# Editing a minibinder against a DUF4625 domain-containing protein

The target is a DUF4625 domain-containing protein from Bacteroidales.

Target sequence: MNKLVYISAILLFSTLFSACTNDSEDVSKPVINLIEPEDGHALKIGAAVHFEMELSDDTELRSYKVDIHNNFDGHNHTKAVSETVDFTYSKSWDVSGLKNTLVHHHEIVIPENATPGNYHLMVYCTDKAGNETYVARKIVLSYDAVEHEE

Starting binder: QPYYYYDDYDDEEYTQFLRQLRLRLKQQQQNGNNDNDFDFIFIDLDDGKTTEFTQQDGQQFRQEVQQYRQQRRRQRRQQRLLQLLLRLQ

The two are predicted to dock like this:
């Protein structure tokens, strides 16, 4: 897209504050405030993930998706050569009809055979008009430190 | 390097706090004879309940949740420091 569109955005800023509703098209992206897991958070293998976030859209939400995949980058994964399996996750949820919501659940379960190490957790959110936003968190899958130390 | 387990503390206490807060604020909203449109939705998939709040009560719900989490984080930091000090003995 040309940079001239961005220069014109300053002039459009004042028109947007005139409370002009964008009639048939929602051009603003939904907003994700991901609360849990926090960036760098260690998640226990064999347990459910505490998932919590706020979603908002100025018109109407549609869905969100959580995607988890490895981020091993060649560090500290020699245990991955054992009988563990890289954890992957992908699921979408319906939040259509809502504008302002706090979501809380433990539906994401890390299986006991998940390979420990670094992962990315992605949250995507789509509104009714098809605008999309996302957030990313670095997470670590690990065994319970209390169990491991004993 | 030691591991950091940010949320392996008593998750059941947090869940009960959310449920009690939801009940208290919903009752408060009804007792206020407030007919305002609901604009904030709390979705708890663990018990399958969806709770609707006015804008004002929804802001209070979010604020109390954030305050609770901040208090628990401070308590956990203090506990880690105490455990570190005990190991140095």
């Amino acid at each position: 897209m040309n940079k001239l569109v961005y220069i014109s955005a300053i002039l459009l800023f004042s028109t947007l504050f005139s409370a002009c509703t964008n009639d048939s098209e929602d051009v603003s992206k939904p907003v994700i405030n991901l609360i849990e897991p926090e960036d760098g958070h260690a998640l226990k293998i064999g347990a459910a993930v505490h998932f919590e976030m706020e979603l908002s859209d100025d018109t109407e939400l549609r869905s969100y998706k959580v995607d988890i995949h490895n981020n091993f980058d060649g560090h500290n994964h020699t245990k991955a050569v054992s009988e563990t399996v890289d954890f992957t996750y992908s699921k979408s949820w319906d939040v259509s009809g809502l504008k302002n919501t706090l979501v809380h659940h433990h539906e994401i379960v890390i299986p006991e055979n998940a390979t420990p190490g670094n992962y990315h957790l992605m949250v995507y959110c789509t509104d009714k008009a098809g605008n999309e936003t996302y957030v990313a968190r670095k997470i670590v899958l690990s065994y319970d430190a209390v169990e491991h130390e004993e | 390097q030691p591991y950091y387990y940010y949320d392996d503390y008593d998750d059941e206490e947090y869940t009960q706090f959310l449920r009690q807060l939801r009940l208290r604020l919903k009752q408060q909203q009804q007792n206020g004879n407030n007919d305002n449109d609901f604009d904030f939705i709390f979705i708890d998939l663990d018990d399958g309940k969806t709770t609707e709040f006015t804008q004002q009560d929804g802001q209070q719900f979010r604020q109390e949740v954030q305050q609770y989490r901040q208090q628990r984080r401070r308590q956990r930091r203090q506990q880690r420091l105490l455990q570190l000090l005990l190991r140095l003995q």

All structures and binding effects here are computed, not measured, so they may be mistaken.

## Design 1: D39W+I43L+R69F

I'd call D39W+I43L+R69F neutral for predicted binding. On the binder's strand, W39 rests against target N100, while L43 keeps the backbone hydrogen bonds to target L102 and H104 but leaves L98. On helix 2, F69 gives up salt bridges to target E36 and E38 and reaches H50 and E52. The pose shifts, and gains may offset losses. The starting binder remains the baseline.

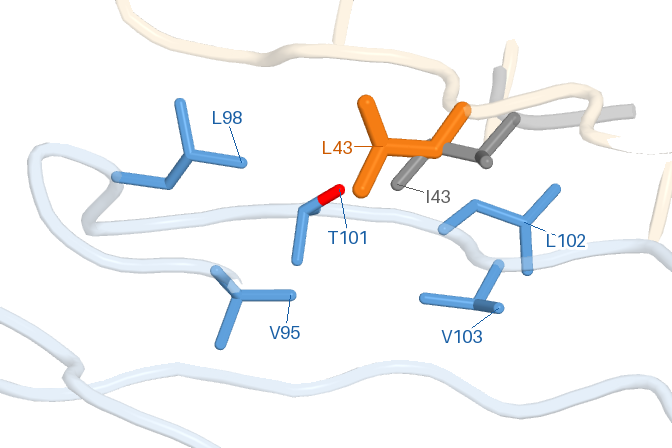
I43L near target L98, L102 and V103, with the old side chain gray, the new one orange and target residues blue. Only one of the repeated predictions is pictured each time, with dashes for its possible hydrogen bonds; some don't hold up in repeat predictions, and the text doesn't count them.

## Design 2: N31Q+R73K

The N31Q+R73K variant's predicted grip on the target is tighter than before. Binder position 31, on helix 1, makes no lasting contact either way, and K73 keeps arginine's salt bridge to target E38. Binder D7 comes off target H41. These contacts don't explain the gain, but both edits enter the baseline.

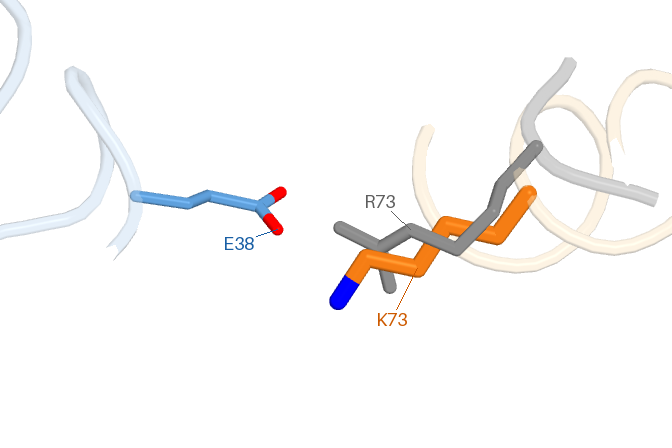
R73K beside target E38.

## Design 3: D7A+D44N+K73D

The predicted effect of D7A+D44N+K73D on binding is strongly detrimental, and no reliable pose emerges. In the baseline, binder D7 has no stable contact and D44 only grazes target H104. My main suspect is K73D, which would turn attraction to target E38 into repulsion, though it isn't tested alone.

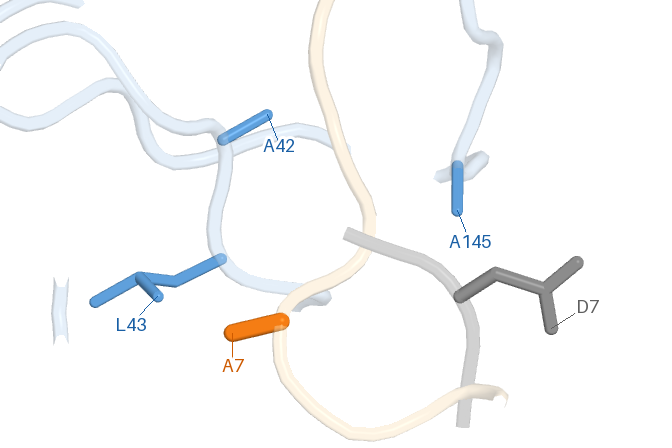
D7A overlaid on the baseline pose, with target A42, L43 and A145.

## Design 4: Y6W+R77I

When Y6W+R77I is modeled, the complex is about as stable as before. Binder Y6, in the N-terminal loop, only brushes target A145, and W6 finds no steady partner. Binder position 77 stays out of contact. Binder Y5 loses its packing against target A42, A145 and V146 at little apparent cost. Neither edit is kept.

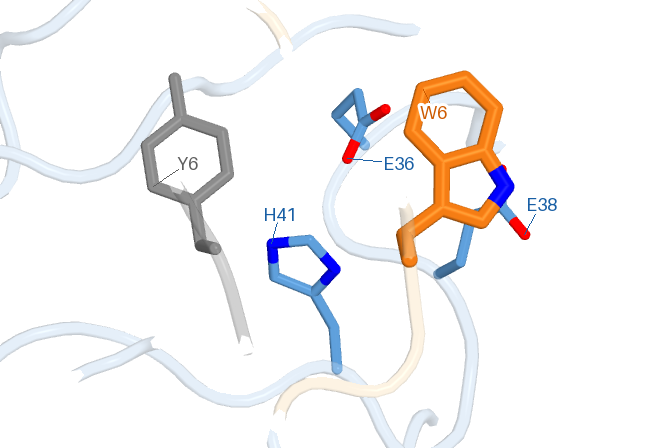
Y6W with target E36, E38 and H41, the old binder overlaid on the new pose.

## Design 5: D39H+K73N+R80S

D39H+K73N+R80S yields what is predicted to be a much looser binder, with no trustworthy placement. All three original residues make polar contacts in the baseline: D39 hydrogen-bonds to target N100, K73 pairs with target E38, and R80 with target E147 and E149. Removing positive charges that face glutamates plausibly contributes.

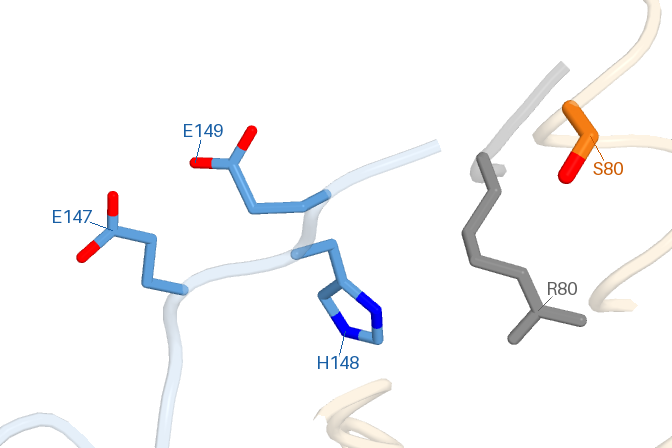
R80S near target E147, H148 and E149.

## Design 6: T15Y+K73N+L84E

I'd call T15Y+K73N+L84E a heavy loser for predicted binding. Y15 loses threonine's faint contact with target H104 and H106, and binder position 84 touches nothing consistently. Neutral N73 drops the salt bridge to target E38, and binder R69 also leaves E38, gaining target E52. Abandoning E38 looks like the likeliest cause.

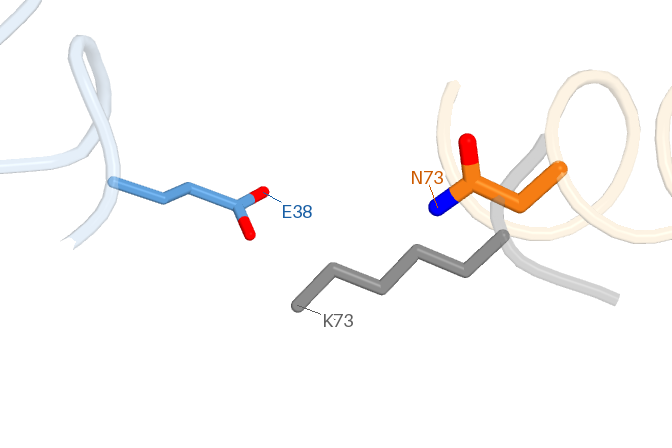
K73N beside target E38.

## Design 7: F40Q+D46L

The F40Q+D46L variant's predicted grip is far looser, and its pose is uncertain. In the baseline, binder F40 lies across target N100, T101 and L102, while binder D46 hydrogen-bonds to target H104 and H106. Glutamine lacks the aromatic face and leucine's side chain cannot hydrogen-bond, so both ends of the binder's strand may lose their hold.

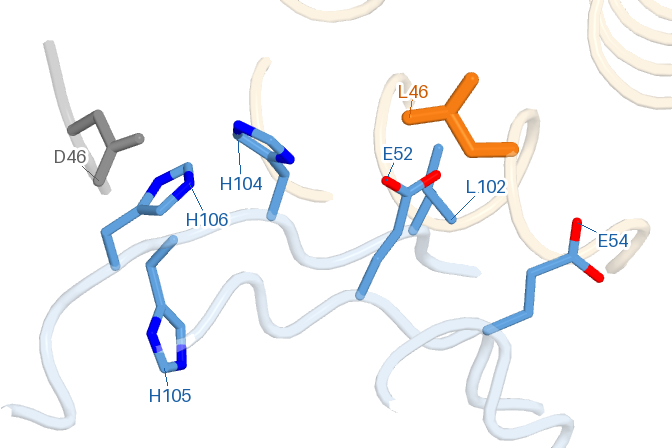
D46L overlaid on the baseline pose, with target H104, H105 and H106.

## Design 8: L18E+D44G

The computed effect of L18E+D44G is severely detrimental, leaving no dependable pose. Binder L18, on helix 1, normally leans on target H104, and a glutamate there would bring negative charge near target E52. Binder D44 hardly contacts H104, but glycine could make the strand too flexible. Either edit could be responsible.

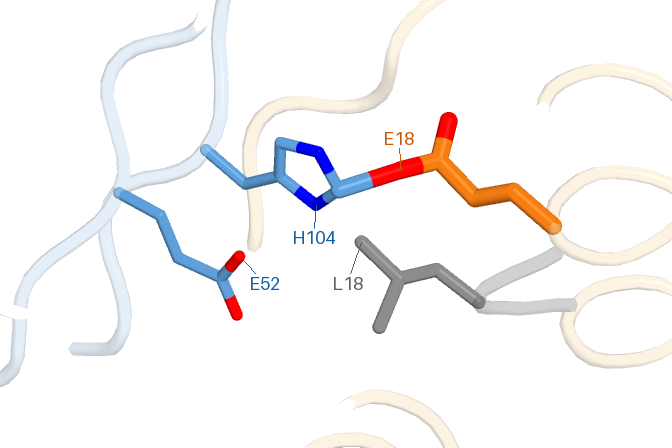
L18E near target E52 and H104.

## Design 9: Y3F+D39Y

When Y3F+D39Y is modeled, the complex is greatly destabilized. Binder position 3 trades glancing contacts with target E147 and E149 for packing against D144. Y39 loses aspartate's hydrogen bonds to target N100. That may matter, but design 1 tolerates tryptophan here on the earlier baseline, so bulk alone is a poor explanation.

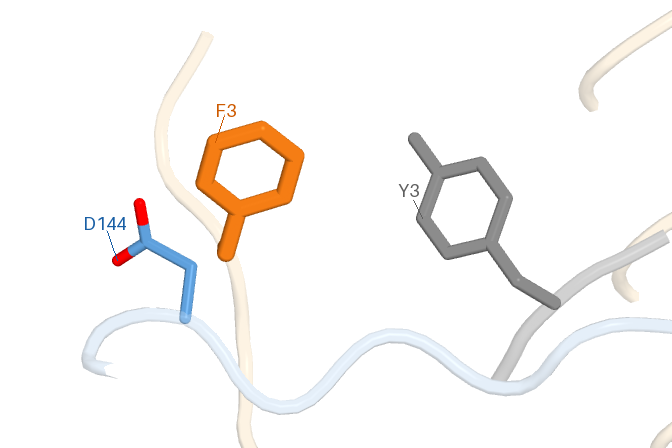
Y3F with target D144, the old binder overlaid on the new pose.

## Design 10: Y6F+F61Y

Y6F+F61Y is expected to yield a looser binder. F6 settles against target A42, D144 and A145, while binder Y5 moves from target A42, A145 and V146 to H41. Y61, on helix 2, still meets target L102 but brings a hydroxyl to a greasy contact. Either that or the loop rearrangement could be the cost.

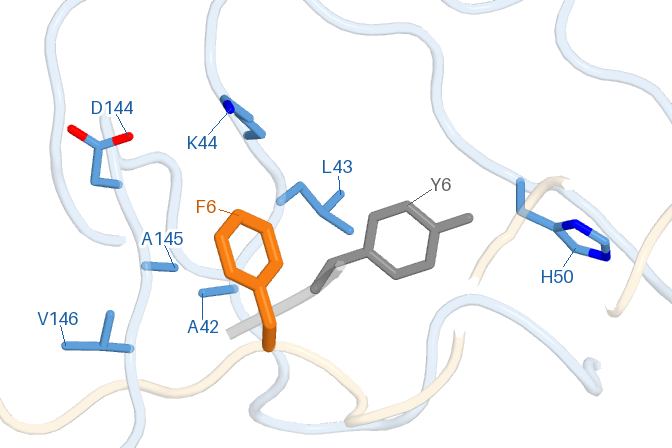
Y6F among target A42, D144 and A145.

## Design 11: I41T+Q66R+L84R

I'd call I41T+Q66R+L84R a winner for predicted binding. T41, branched like isoleucine and well suited to a strand, keeps the backbone bonds to target N100, T101 and L102 and the packing against L98. On helix 2, previously unengaged positions 66 and 84 now just reach target E54 and E150, respectively. Binder Y6 gains target K44 and A145 as binder Y5 loses contacts.

Better charge complementarity is a reasonable guess, though no single edit can take the credit. All three join the baseline.

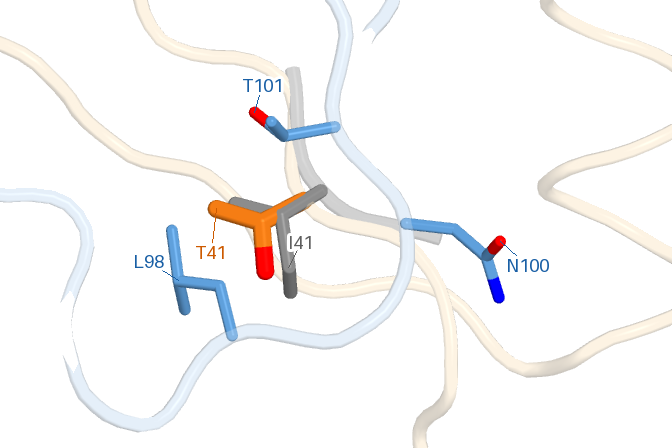
I41T near target L98, N100 and T101.

## Design 12: L45P+R66Q

The L45P+R66Q variant's modeled grip is much looser than the new baseline's. Binder L45 makes a backbone hydrogen bond with target H104 and lies against H105 and E107, whereas P45 merely skims H104. Binder T41 also loses its backbone bond to target L102, and binder F42 its packing. Proline lacks an amide hydrogen and probably disrupts the strand pairing, although Q66 also gives up a light contact with target E54.

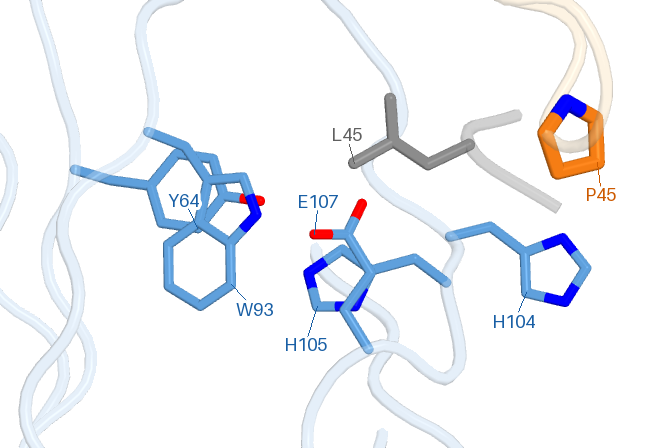
L45P near target H104, H105 and E107.

## Design 13: P2D+D7E+D11P

The predicted effect of P2D+D7E+D11P is detrimental. D2 loses a marginal contact with target E149. The longer E7 gains a hydrogen bond to target H50 but sits near the like charge of E36. P11, in helix 1, loses aspartate's hydrogen bond to target H106. The repulsion and the missing bond are both plausible costs.

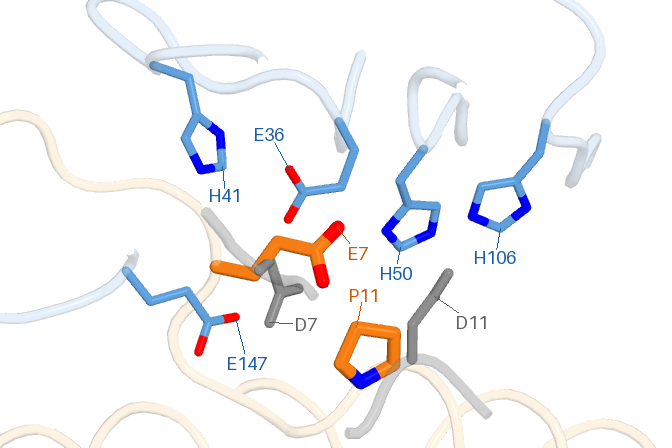
D7E+D11P with target E36, H50 and H106.

## Design 14: P2D+T15A+R72M

When P2D+T15A+R72M is modeled, the complex's stability is essentially unaffected. D2 and A15 shed only faint contacts, and binder position 72 has no steady partner either way. Binder Y9 gains packing against target E36 and H50, perhaps offsetting a lost hydrogen bond from binder D39 to target N100 and a lost salt bridge from binder R69 to target E36. P2D now looks a less likely culprit in design 13. The baseline stays.

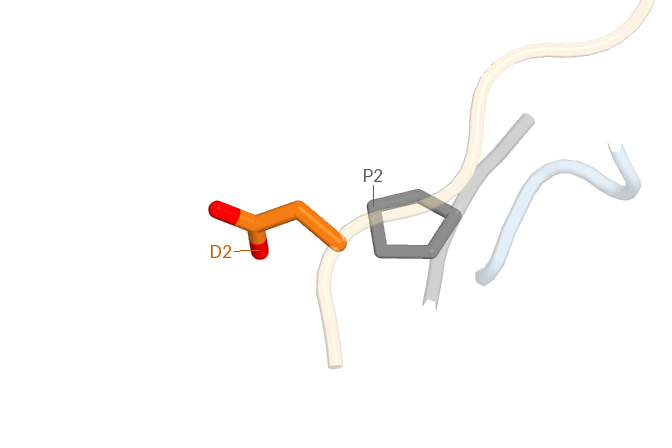
P2D, the old binder overlaid on the new pose, with no target residue close enough to draw.

## Design 15: Y6W+D44T+R69W

Y6W+D44T+R69W yields a far looser binder in the prediction, without a credible pose. Binder Y6 now nestles against target L43, K44, A145 and V146, so tryptophan may cost more than in design 4. W69 cannot reproduce arginine's salt bridges to target E36 and E38. Binder D44's slight contact with target H104 says little about threonine's role.

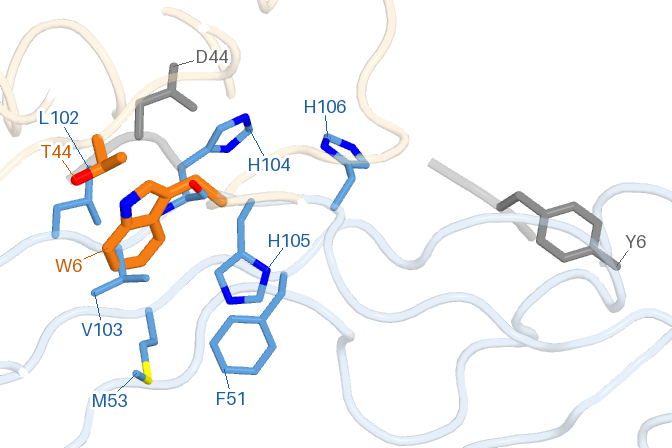
Y6W+D44T overlaid on the baseline pose, with target residues including V103, H104 and H105.

## Design 16: D44Y+R62E+R80P

I'd call D44Y+R62E+R80P a big loser for predicted binding, again with no reliable pose. Binder R62 lies against target E54, which glutamate would likely repel. Binder R80 only grazes target E150, but proline could distort helix 2. Y44 adds bulk where aspartate scarcely meets target H104. These effects can't be separated.

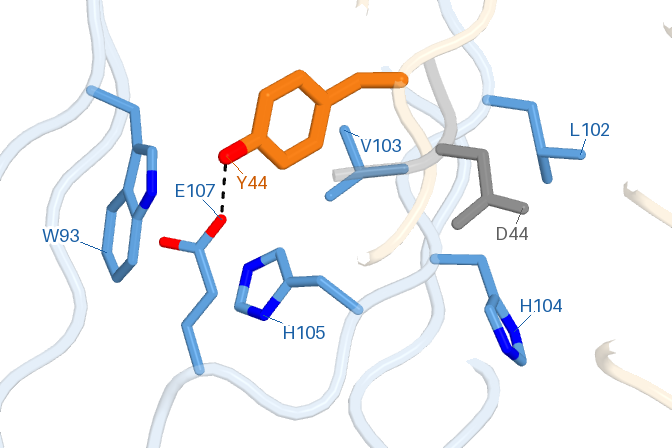
D44Y near target V103, H104 and H105.

## The best design and what this target wants

Design 11 has the best predicted binding, carrying N31Q+I41T+Q66R+R73K+L84R relative to the start.

Final binder: QPYYYYDDYDDEEYTQFLRQLRLRLKQQQQQGNNDNDFDFTFIDLDDGKTTEFTQQDGQQFRQEVRQYRQQRKRQRRQQRLLQRLLRLQ

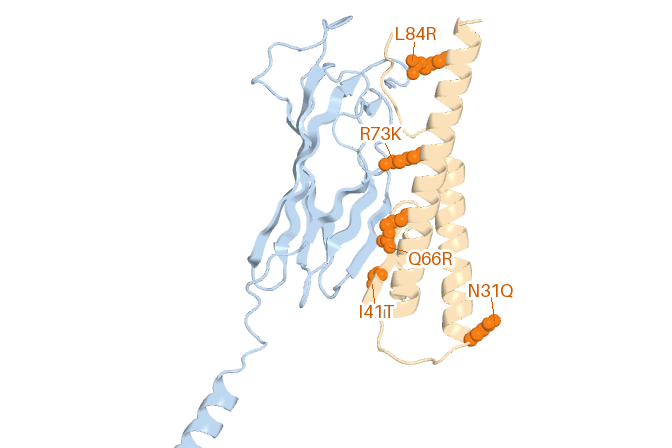
The final complex, with the target pale blue, the binder pale orange and side chains that differ from the start as orange spheres.

The predictions favor a binder whose residues 41, 43 and 45 pair backbone to backbone with target N100, L102 and H104. Binder position 41 accepts isoleucine or threonine, and 43 isoleucine or leucine. Hydrophobic and aromatic binder residues Y14, L18, F40, F42, L45 and F61 cover this target strand, while binder D11, D39 and D46 supply hydrogen bonds near its ends. The binder's N-terminal tyrosines add packing that varies between designs.

They also favor positive charge on helix 2, facing the target's glutamates, particularly lysine or arginine at binder position 73 opposite target E38. Binder R69 bridges to the same patch, though phenylalanine is tolerated there in one combination.

On these predictions, I'd avoid proline at binder positions 11, 45 and 80, new acids near target glutamates, and removing the binder's F40 ring or D46 carboxylate. I'd also keep binder D44: every design replacing it loses a reliable pose, although its contacts don't explain why. Since all edits come in combinations, each of these preferences remains an inference.